# Tuning a minibinder against a PEP-CTERM protein

Our target was a PEP-CTERM sorting domain-containing protein from the Telluria group of bacteria. Its binding site spanned several strands and their neighboring loops, mixing hydrophobic side chains with acidic ones.

The target sequence: MIRFKHFLSWLTLAAALTGTCGQAAATPLYHVDIDTASLGSGPAFLELYFLGLDGAPAATAIVSSLTGALDGAADLTGTVMGTAPGPFVFGNAGGGGDLVQGIQLGGKFGFDVSFTMLPGDIGTTFGWALFDTTHYLGADGDLGNLFLQPFAPAGQQILVAAPSTRVSSLTKIPEPSTAALMLVAMLAMVAWHRQGVRRV

The starting minibinder, 86 residues long: MKKFFLLLKFNNAATLEELVEAIKDAPASPDGLVVEVPDGDHSKALLLAENEAVSLYVAEQKGRLLFVVVNNKNGHASRVASEEVD

All structures and binding effects here were predicted by computation; none was measured.

At the start, the binder's fifth and sixth strands lay against target Leu51 and Leu53. Binder Lys62 formed a salt bridge with target Asp75, and binder Arg79 paired with target Glu47 and Asp142. We compared each mutant with its parent, meaning the best design up to that point.

## Val68Phe and Gly75Gln

The first mutant combined Val68Phe in strand 5 with Gly75Gln in strand 6, and was predicted to be neutral. The phenylalanine kept valine's contact with target Leu51 and also reached Leu53. Where glycine had only grazed the target, glutamine rested against its Asp121, Ile122 and Phe151 and made a backbone hydrogen bond with Gly123. Binder Leu7, meanwhile, lost touch with target Asp140. The added contacts brought no net gain, and the parent stayed.

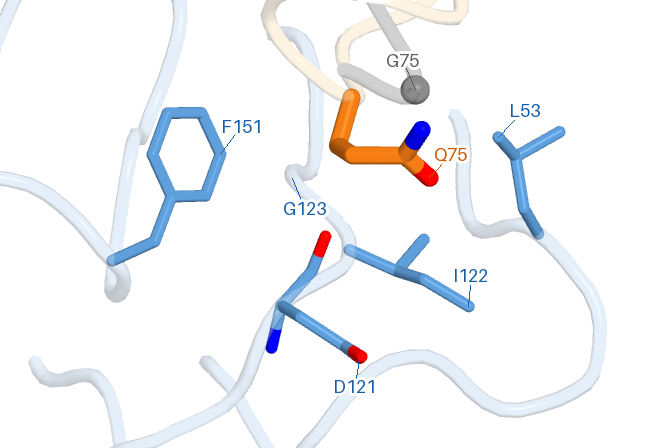
Gly75Gln, with the old residue in gray, the new one in orange, and target Leu53, Asp121, Ile122, Gly123 and Phe151 in blue. Dashes in these pictures mark polar contacts in a single prediction; the description keeps to bonds found in a majority of the models.

## Asn11Phe and Arg64Lys

For Asn11Phe in a loop and Arg64Lys in strand 5, the predicted effect was strongly negative. Neither original residue had a steady target contact, and the mutant could not be placed reliably, so the contacts offered no explanation. Either mutation could have been responsible.

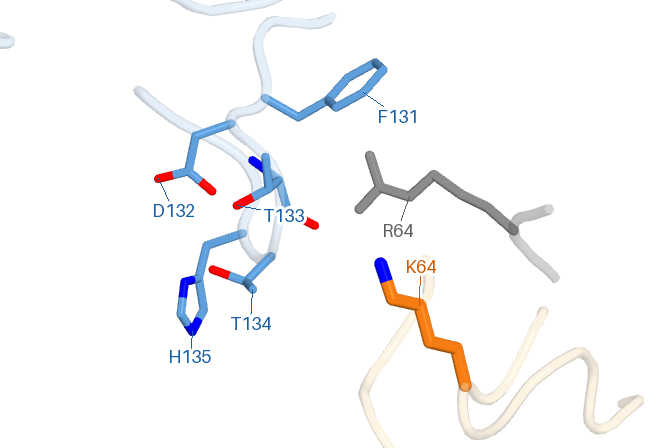
Arg64Lys, overlaid on the parent's pose beside target residues Phe131 through His135.

## Phe10Arg and Leu66Phe

Pairing Phe10Arg in a loop with Leu66Phe in strand 5 was predicted to be neutral. Position 10 gave up a faint contact with target Asp140, while position 66, previously without a steady partner, just brushed target Glu47 and Tyr136. Such marginal contacts probably counted for little, and neither mutation was kept.

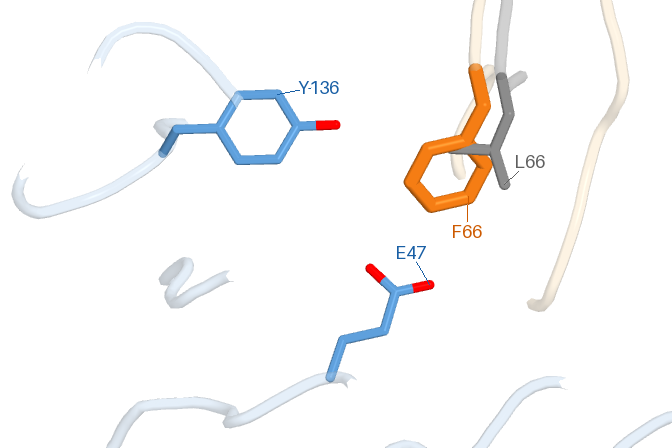
Leu66Phe with target Glu47 and Tyr136.

## Val68Ile

Val68Ile, alone in strand 5, made no appreciable predicted difference. Isoleucine sat against target Leu51 just as valine had, although binder Leu7 lost its contact with target Asp140. One extra carbon apparently offered little here, so valine remained.

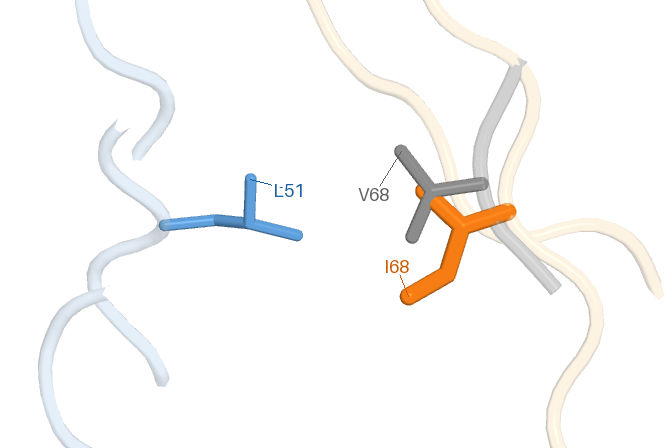
Val68Ile beside target Leu51.

## Leu66Ala and Arg79Ala

Two truncations, Leu66Ala in strand 5 and Arg79Ala in strand 6, were together predicted to be deleterious. Binder Leu66 had no steady contact, but Arg79 had bridged target Glu47 and Asp142 while leaning on Tyr49. The mutant had no dependable pose. Removing a positive charge from this acidic patch, with nothing to replace it, was a plausible cause, though the loss of leucine may also have mattered.

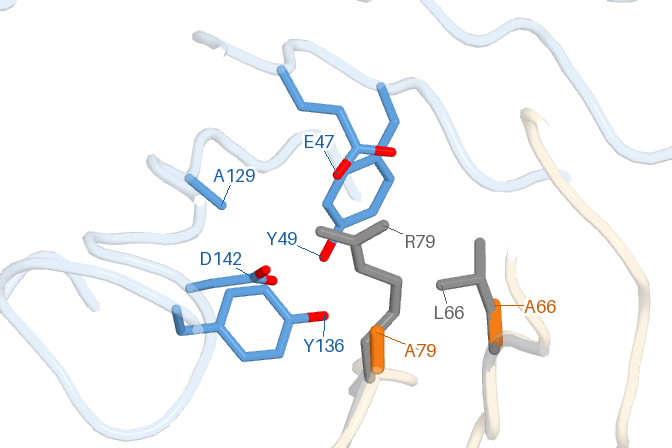
Arg79Ala and Leu66Ala, overlaid on the parent's pose with target Glu47, Tyr49, Ala129, Tyr136 and Asp142.

## Arg79Asp

On its own, Arg79Asp had a negative predicted effect. It removed the side chain that had paired with target Glu47 and Asp142, and introduced a short, acidic one. Lost attraction, perhaps with added repulsion, would account for the result, but there was no reliable pose to check that against. The parent kept its arginine.

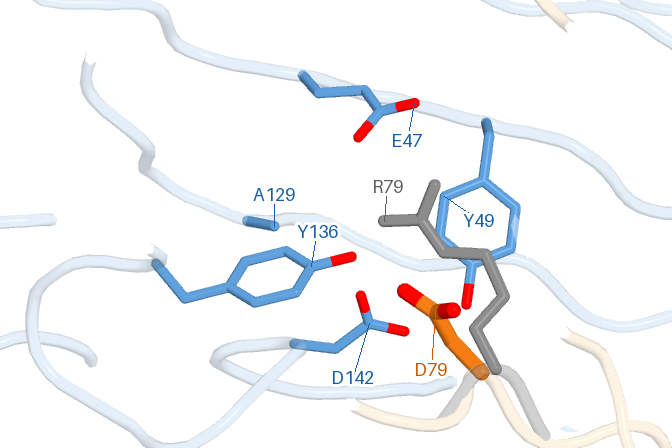
Arg79Asp, overlaid on the parent's pose near target Glu47, Tyr49, Tyr136 and Asp142.

## Arg64Leu and Ala81Trp

The mutant carrying Arg64Leu in strand 5 and Ala81Trp in a loop was predicted to be deleterious. In the parent, Arg64 had no consistent partner, and Ala81 rested on target Tyr136. Tryptophan may have been too bulky, or the lost charge may have mattered near an acidic surface. Without a trustworthy pose, both remained guesses.

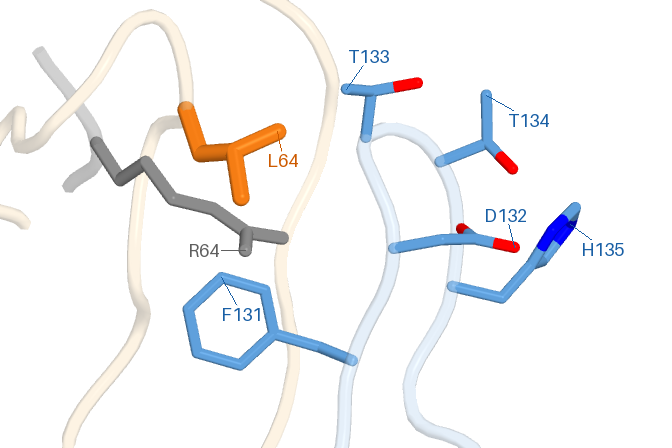
Arg64Leu with target residues Phe131 through His135.

## Val70Phe and Asn74Thr

Next came Val70Phe in strand 5 and Asn74Thr in the following loop, and the predicted effect was strongly positive. Valine had touched only target Leu53, whereas the phenylalanine spread across Leu51, Gly52 and Leu53. Threonine preserved asparagine's contact with target Phe151 and added a backbone-to-backbone hydrogen bond with Gly123.

The polar contacts rearranged too. Binder Gln61 gained a hydrogen bond to target Asp98, and binder Arg79 moved one salt bridge from target Asp142 to Asp98. Binder Lys62 traded its hydrogen bond to target Thr77 for contact with Val100. Better hydrophobic coverage and backbone pairing could both have helped, so neither mutation earned sole credit. This mutant became the parent.

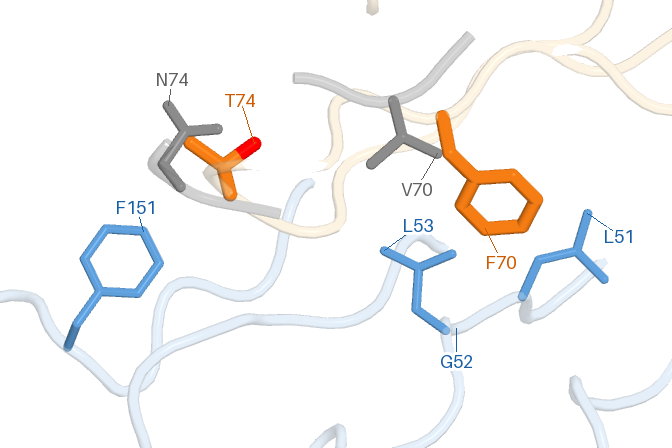
Val70Phe and Asn74Thr with target Leu51, Gly52, Leu53 and Phe151.

## Asn72Val and Thr74Gln

Two loop mutations, Asn72Val and Thr74Gln, were predicted to be highly deleterious. Position 72 lost its light touch on target Leu53 and Ile122. Position 74 lost the backbone bond to target Gly123 and merely skimmed Gln149 and Phe151. The whole binder shifted, its Lys62 changing partners and its Gln61 letting go of target Asp98. This suggested that the loop helped set the binder's position, and the parent stood.

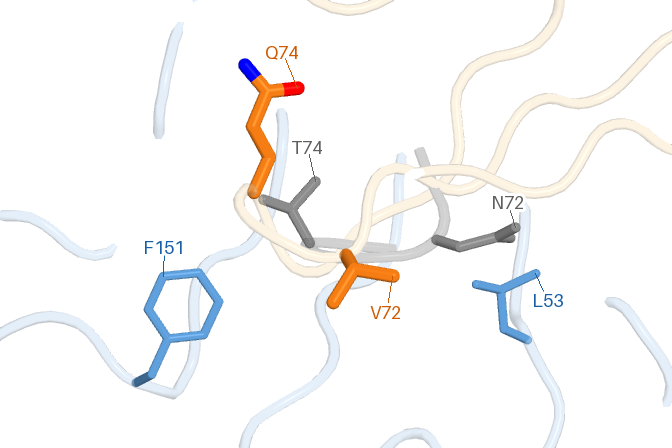
Asn72Val and Thr74Gln with target Leu53 and Phe151.

## Asn12Tyr and Gln61Asn

The prediction for Asn12Tyr in a loop and Gln61Asn in strand 4 was neutral. Tyrosine stayed against target Ala161 while exchanging Phe147 for Pro163. The shorter amide at position 61 still hydrogen-bonded to target Asp98. Binder Arg79 switched a salt bridge from target Asp98 back to Asp142, losing its backbone bond to the latter. These looked like even trades, and neither mutation was retained.

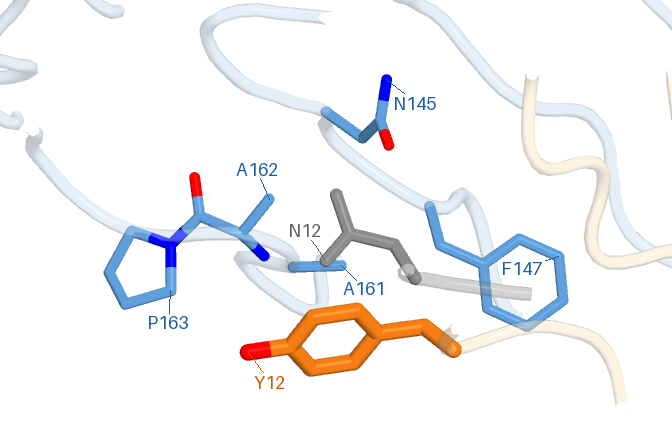
Asn12Tyr with target Asn145, Phe147, Ala161, Ala162 and Pro163.

## Arg79Leu

The single mutation Arg79Leu had a large negative predicted effect. In this parent, the arginine formed salt bridges with target Glu47 and Asp98, lay against Tyr49 and Asp142, and made a backbone hydrogen bond to Asp142. No convincing pose emerged with leucine. Presumably a hydrophobic side chain suited these acids poorly when no other mutation restored the charge.

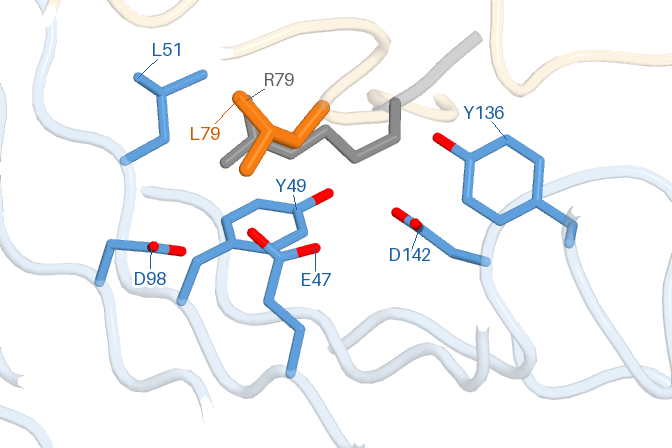
Arg79Leu among target Glu47, Tyr49, Leu51, Asp98, Tyr136 and Asp142.

## Phe4Ile and Val68Ser

Together, Phe4Ile in strand 1 and Val68Ser in strand 5 were predicted to be beneficial. Position 4 had no steady target contact before or after, and serine only grazed target Leu51, as valine had in this parent. The gains appeared elsewhere: binder Asn11 hydrogen-bonded to target Asn145 and met Phe147, while binder His76 settled against target Gly123. The effect may have been indirect, through the binder's own packing. Both mutations were carried forward.

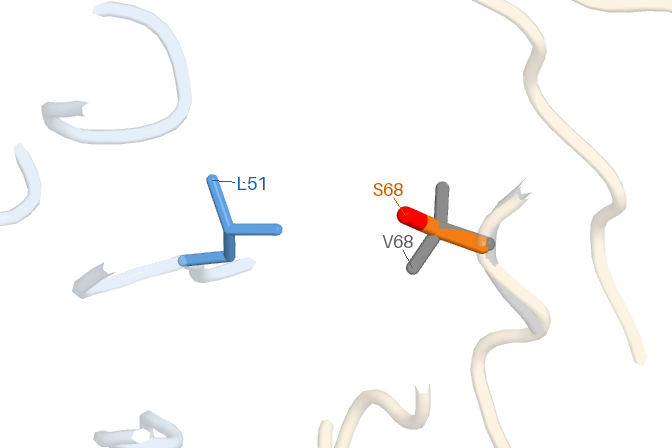
Val68Ser beside target Leu51.

## Leu8Ala

Trimming a loop residue with Leu8Ala gave a positive predicted effect. Neither side chain steadily touched the target, and the only contact change was that binder Asn11 left target Phe147. The contacts did not explain the gain, but this mutant became the parent.

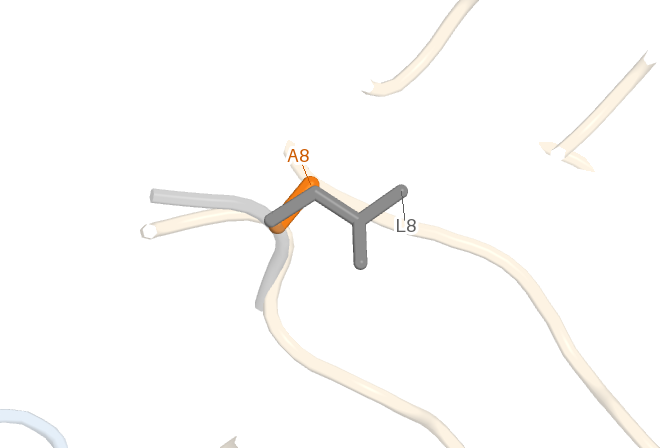
Leu8Ala, with no target residue close enough to be drawn.

## Gln61Arg and Arg79Ala

Combining Gln61Arg in strand 4 with Arg79Ala in strand 6 was predicted to be beneficial. Glutamine had hydrogen-bonded to target Thr77 and Asp98; the new arginine formed a salt bridge with Asp98 and lay along Thr77 and Val100. Alanine at position 79 gave up the old salt bridges and the contact with target Tyr49, but kept the backbone bond to Asp142 and fitted against Gly141.

Nearby, binder Arg64 gained a hydrogen bond to the backbone of target His135, binder Leu66 met target Phe131, and binder Ala81 left target Tyr136.

Recall that Arg79Ala had fared poorly alongside Leu66Ala in an earlier parent. This time the leucine remained, and another arginine served the acidic patch. The charge seemed to have been relocated, although neither mutation was tested alone. Both entered the new parent.

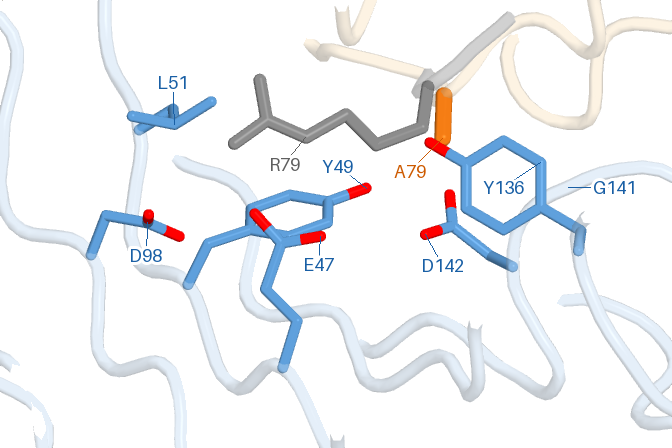
Arg79Ala with target Glu47, Tyr49, Asp98, Tyr136, Gly141 and Asp142.

## Arg61His and Arg64Ser

With Arg61His and Arg64Ser, in strands 4 and 5, the predicted effect was sharply negative. Histidine touched target Asp98 and Val100 but formed no salt bridge. At position 64, arginine's contacts with target Thr134 and His135 gave way to serine's with Phe131 and the backbone of Thr133. Both positions still reached the target, so losing two positive charges was a likely cause. The arginines stayed.

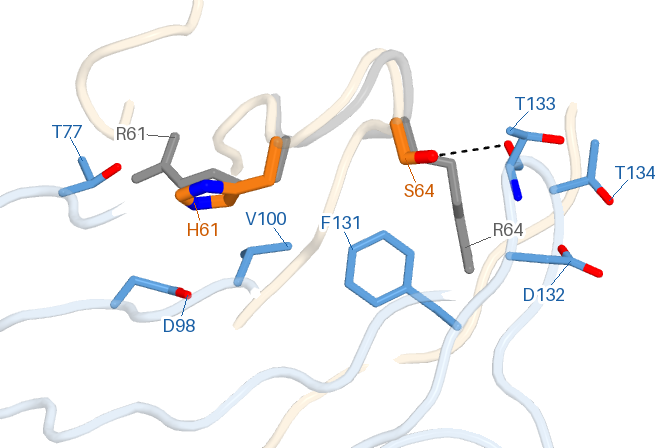
Arg61His and Arg64Ser with target Thr77, Asp98, Val100 and Phe131 through Thr134.

## Asn11Arg and Ala81Met

The loop mutations Asn11Arg and Ala81Met were predicted to be deleterious. Position 11 exchanged its hydrogen bond to target Asn145 for bonds to the backbone of Asp142 and Leu143. Methionine rested on target Asp140 as alanine had, while binder Leu7 lost that same partner. The longer side chains may have fitted less well despite the added positive charge, and the parent was unchanged.

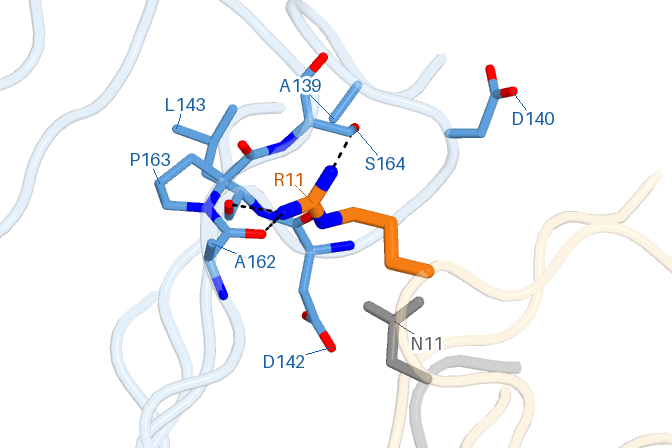
Asn11Arg, with the parent overlaid on the mutant's pose, near target Asp140, Asp142, Leu143 and Pro163.

## Leu66Phe and Ala81Gly

Leu66Phe in strand 5 and Ala81Gly in a loop had a negative predicted effect. Phenylalanine kept leucine's contact with target Phe131 and added Tyr136, while glycine replaced alanine's packing against target Asp140 with a backbone hydrogen bond. However, binder Arg61 lost target Val100, and binder Ala79 lost target Gly141. Those losses, or glycine's flexibility, may have outweighed the gains. Neither mutation was kept.

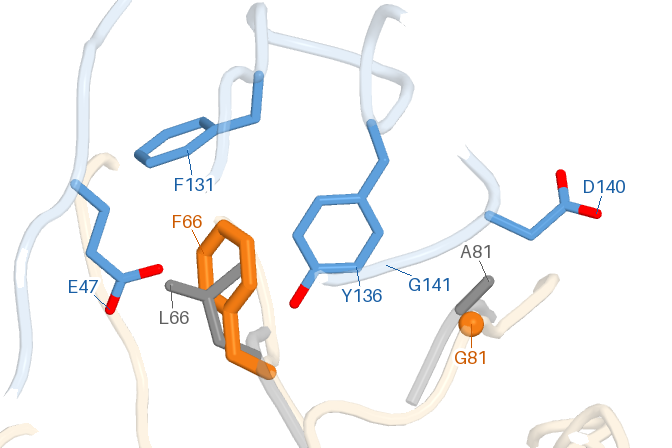
Leu66Phe and Ala81Gly with target Glu47, Phe131, Tyr136, Asp140 and Gly141.

## The resulting design

The best design overall carried Phe4Ile, Leu8Ala, Gln61Arg, Val68Ser, Val70Phe, Asn74Thr and Arg79Ala. It was predicted to be far better than the start, with a confidently modelled interface.

Its sequence: MKKIFLLAKFNNAATLEELVEAIKDAPASPDGLVVEVPDGDHSKALLLAENEAVSLYVAERKGRLLFSVFNNKTGHASAVASEEVD

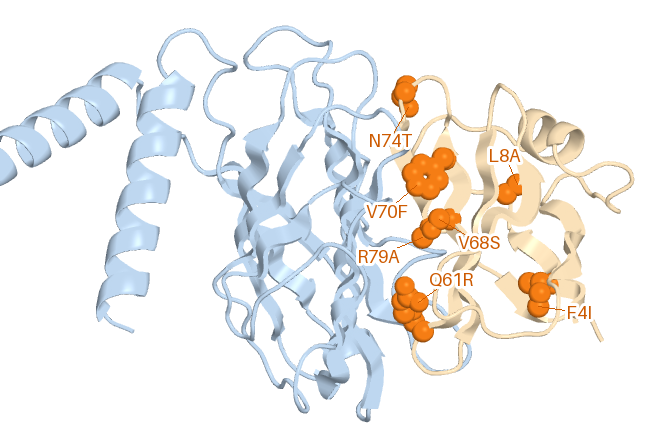
The whole final complex, with the target in pale blue, the binder in pale orange, and side chains that differ from the start as orange spheres.

So what did this target want from a binder? The predictions favored well-placed positive charge: binder Arg61 at target Asp98, binder Lys62 at target Asp75, and binder Lys9 at target Asp140, with binder Arg64 against the target's His135 loop. They also favored hydrophobic cover, with binder Phe70 across target Leu51 to Leu53, binder Ala77 on target Leu51, and binder Leu66 on target Phe131.

Around these, the favored design used compact residues. Binder Thr74, Ala77 and Ala79 made backbone hydrogen bonds to target Gly123, Thr125 and Asp142, respectively. Binder Asn11 offered an amide to target Asn145, and alanine suited binder positions 8 and 81.

The predictions argued against removing binder Arg79 without supplying another charge to the acidic patch. They also disfavored mutants that disturbed the binder's Thr74 loop, replaced its Arg64, or put large side chains at its positions 11 and 81, though that evidence came from paired mutations. Extra bulk at binder position 68 brought no predicted benefit, even when it touched more of the target.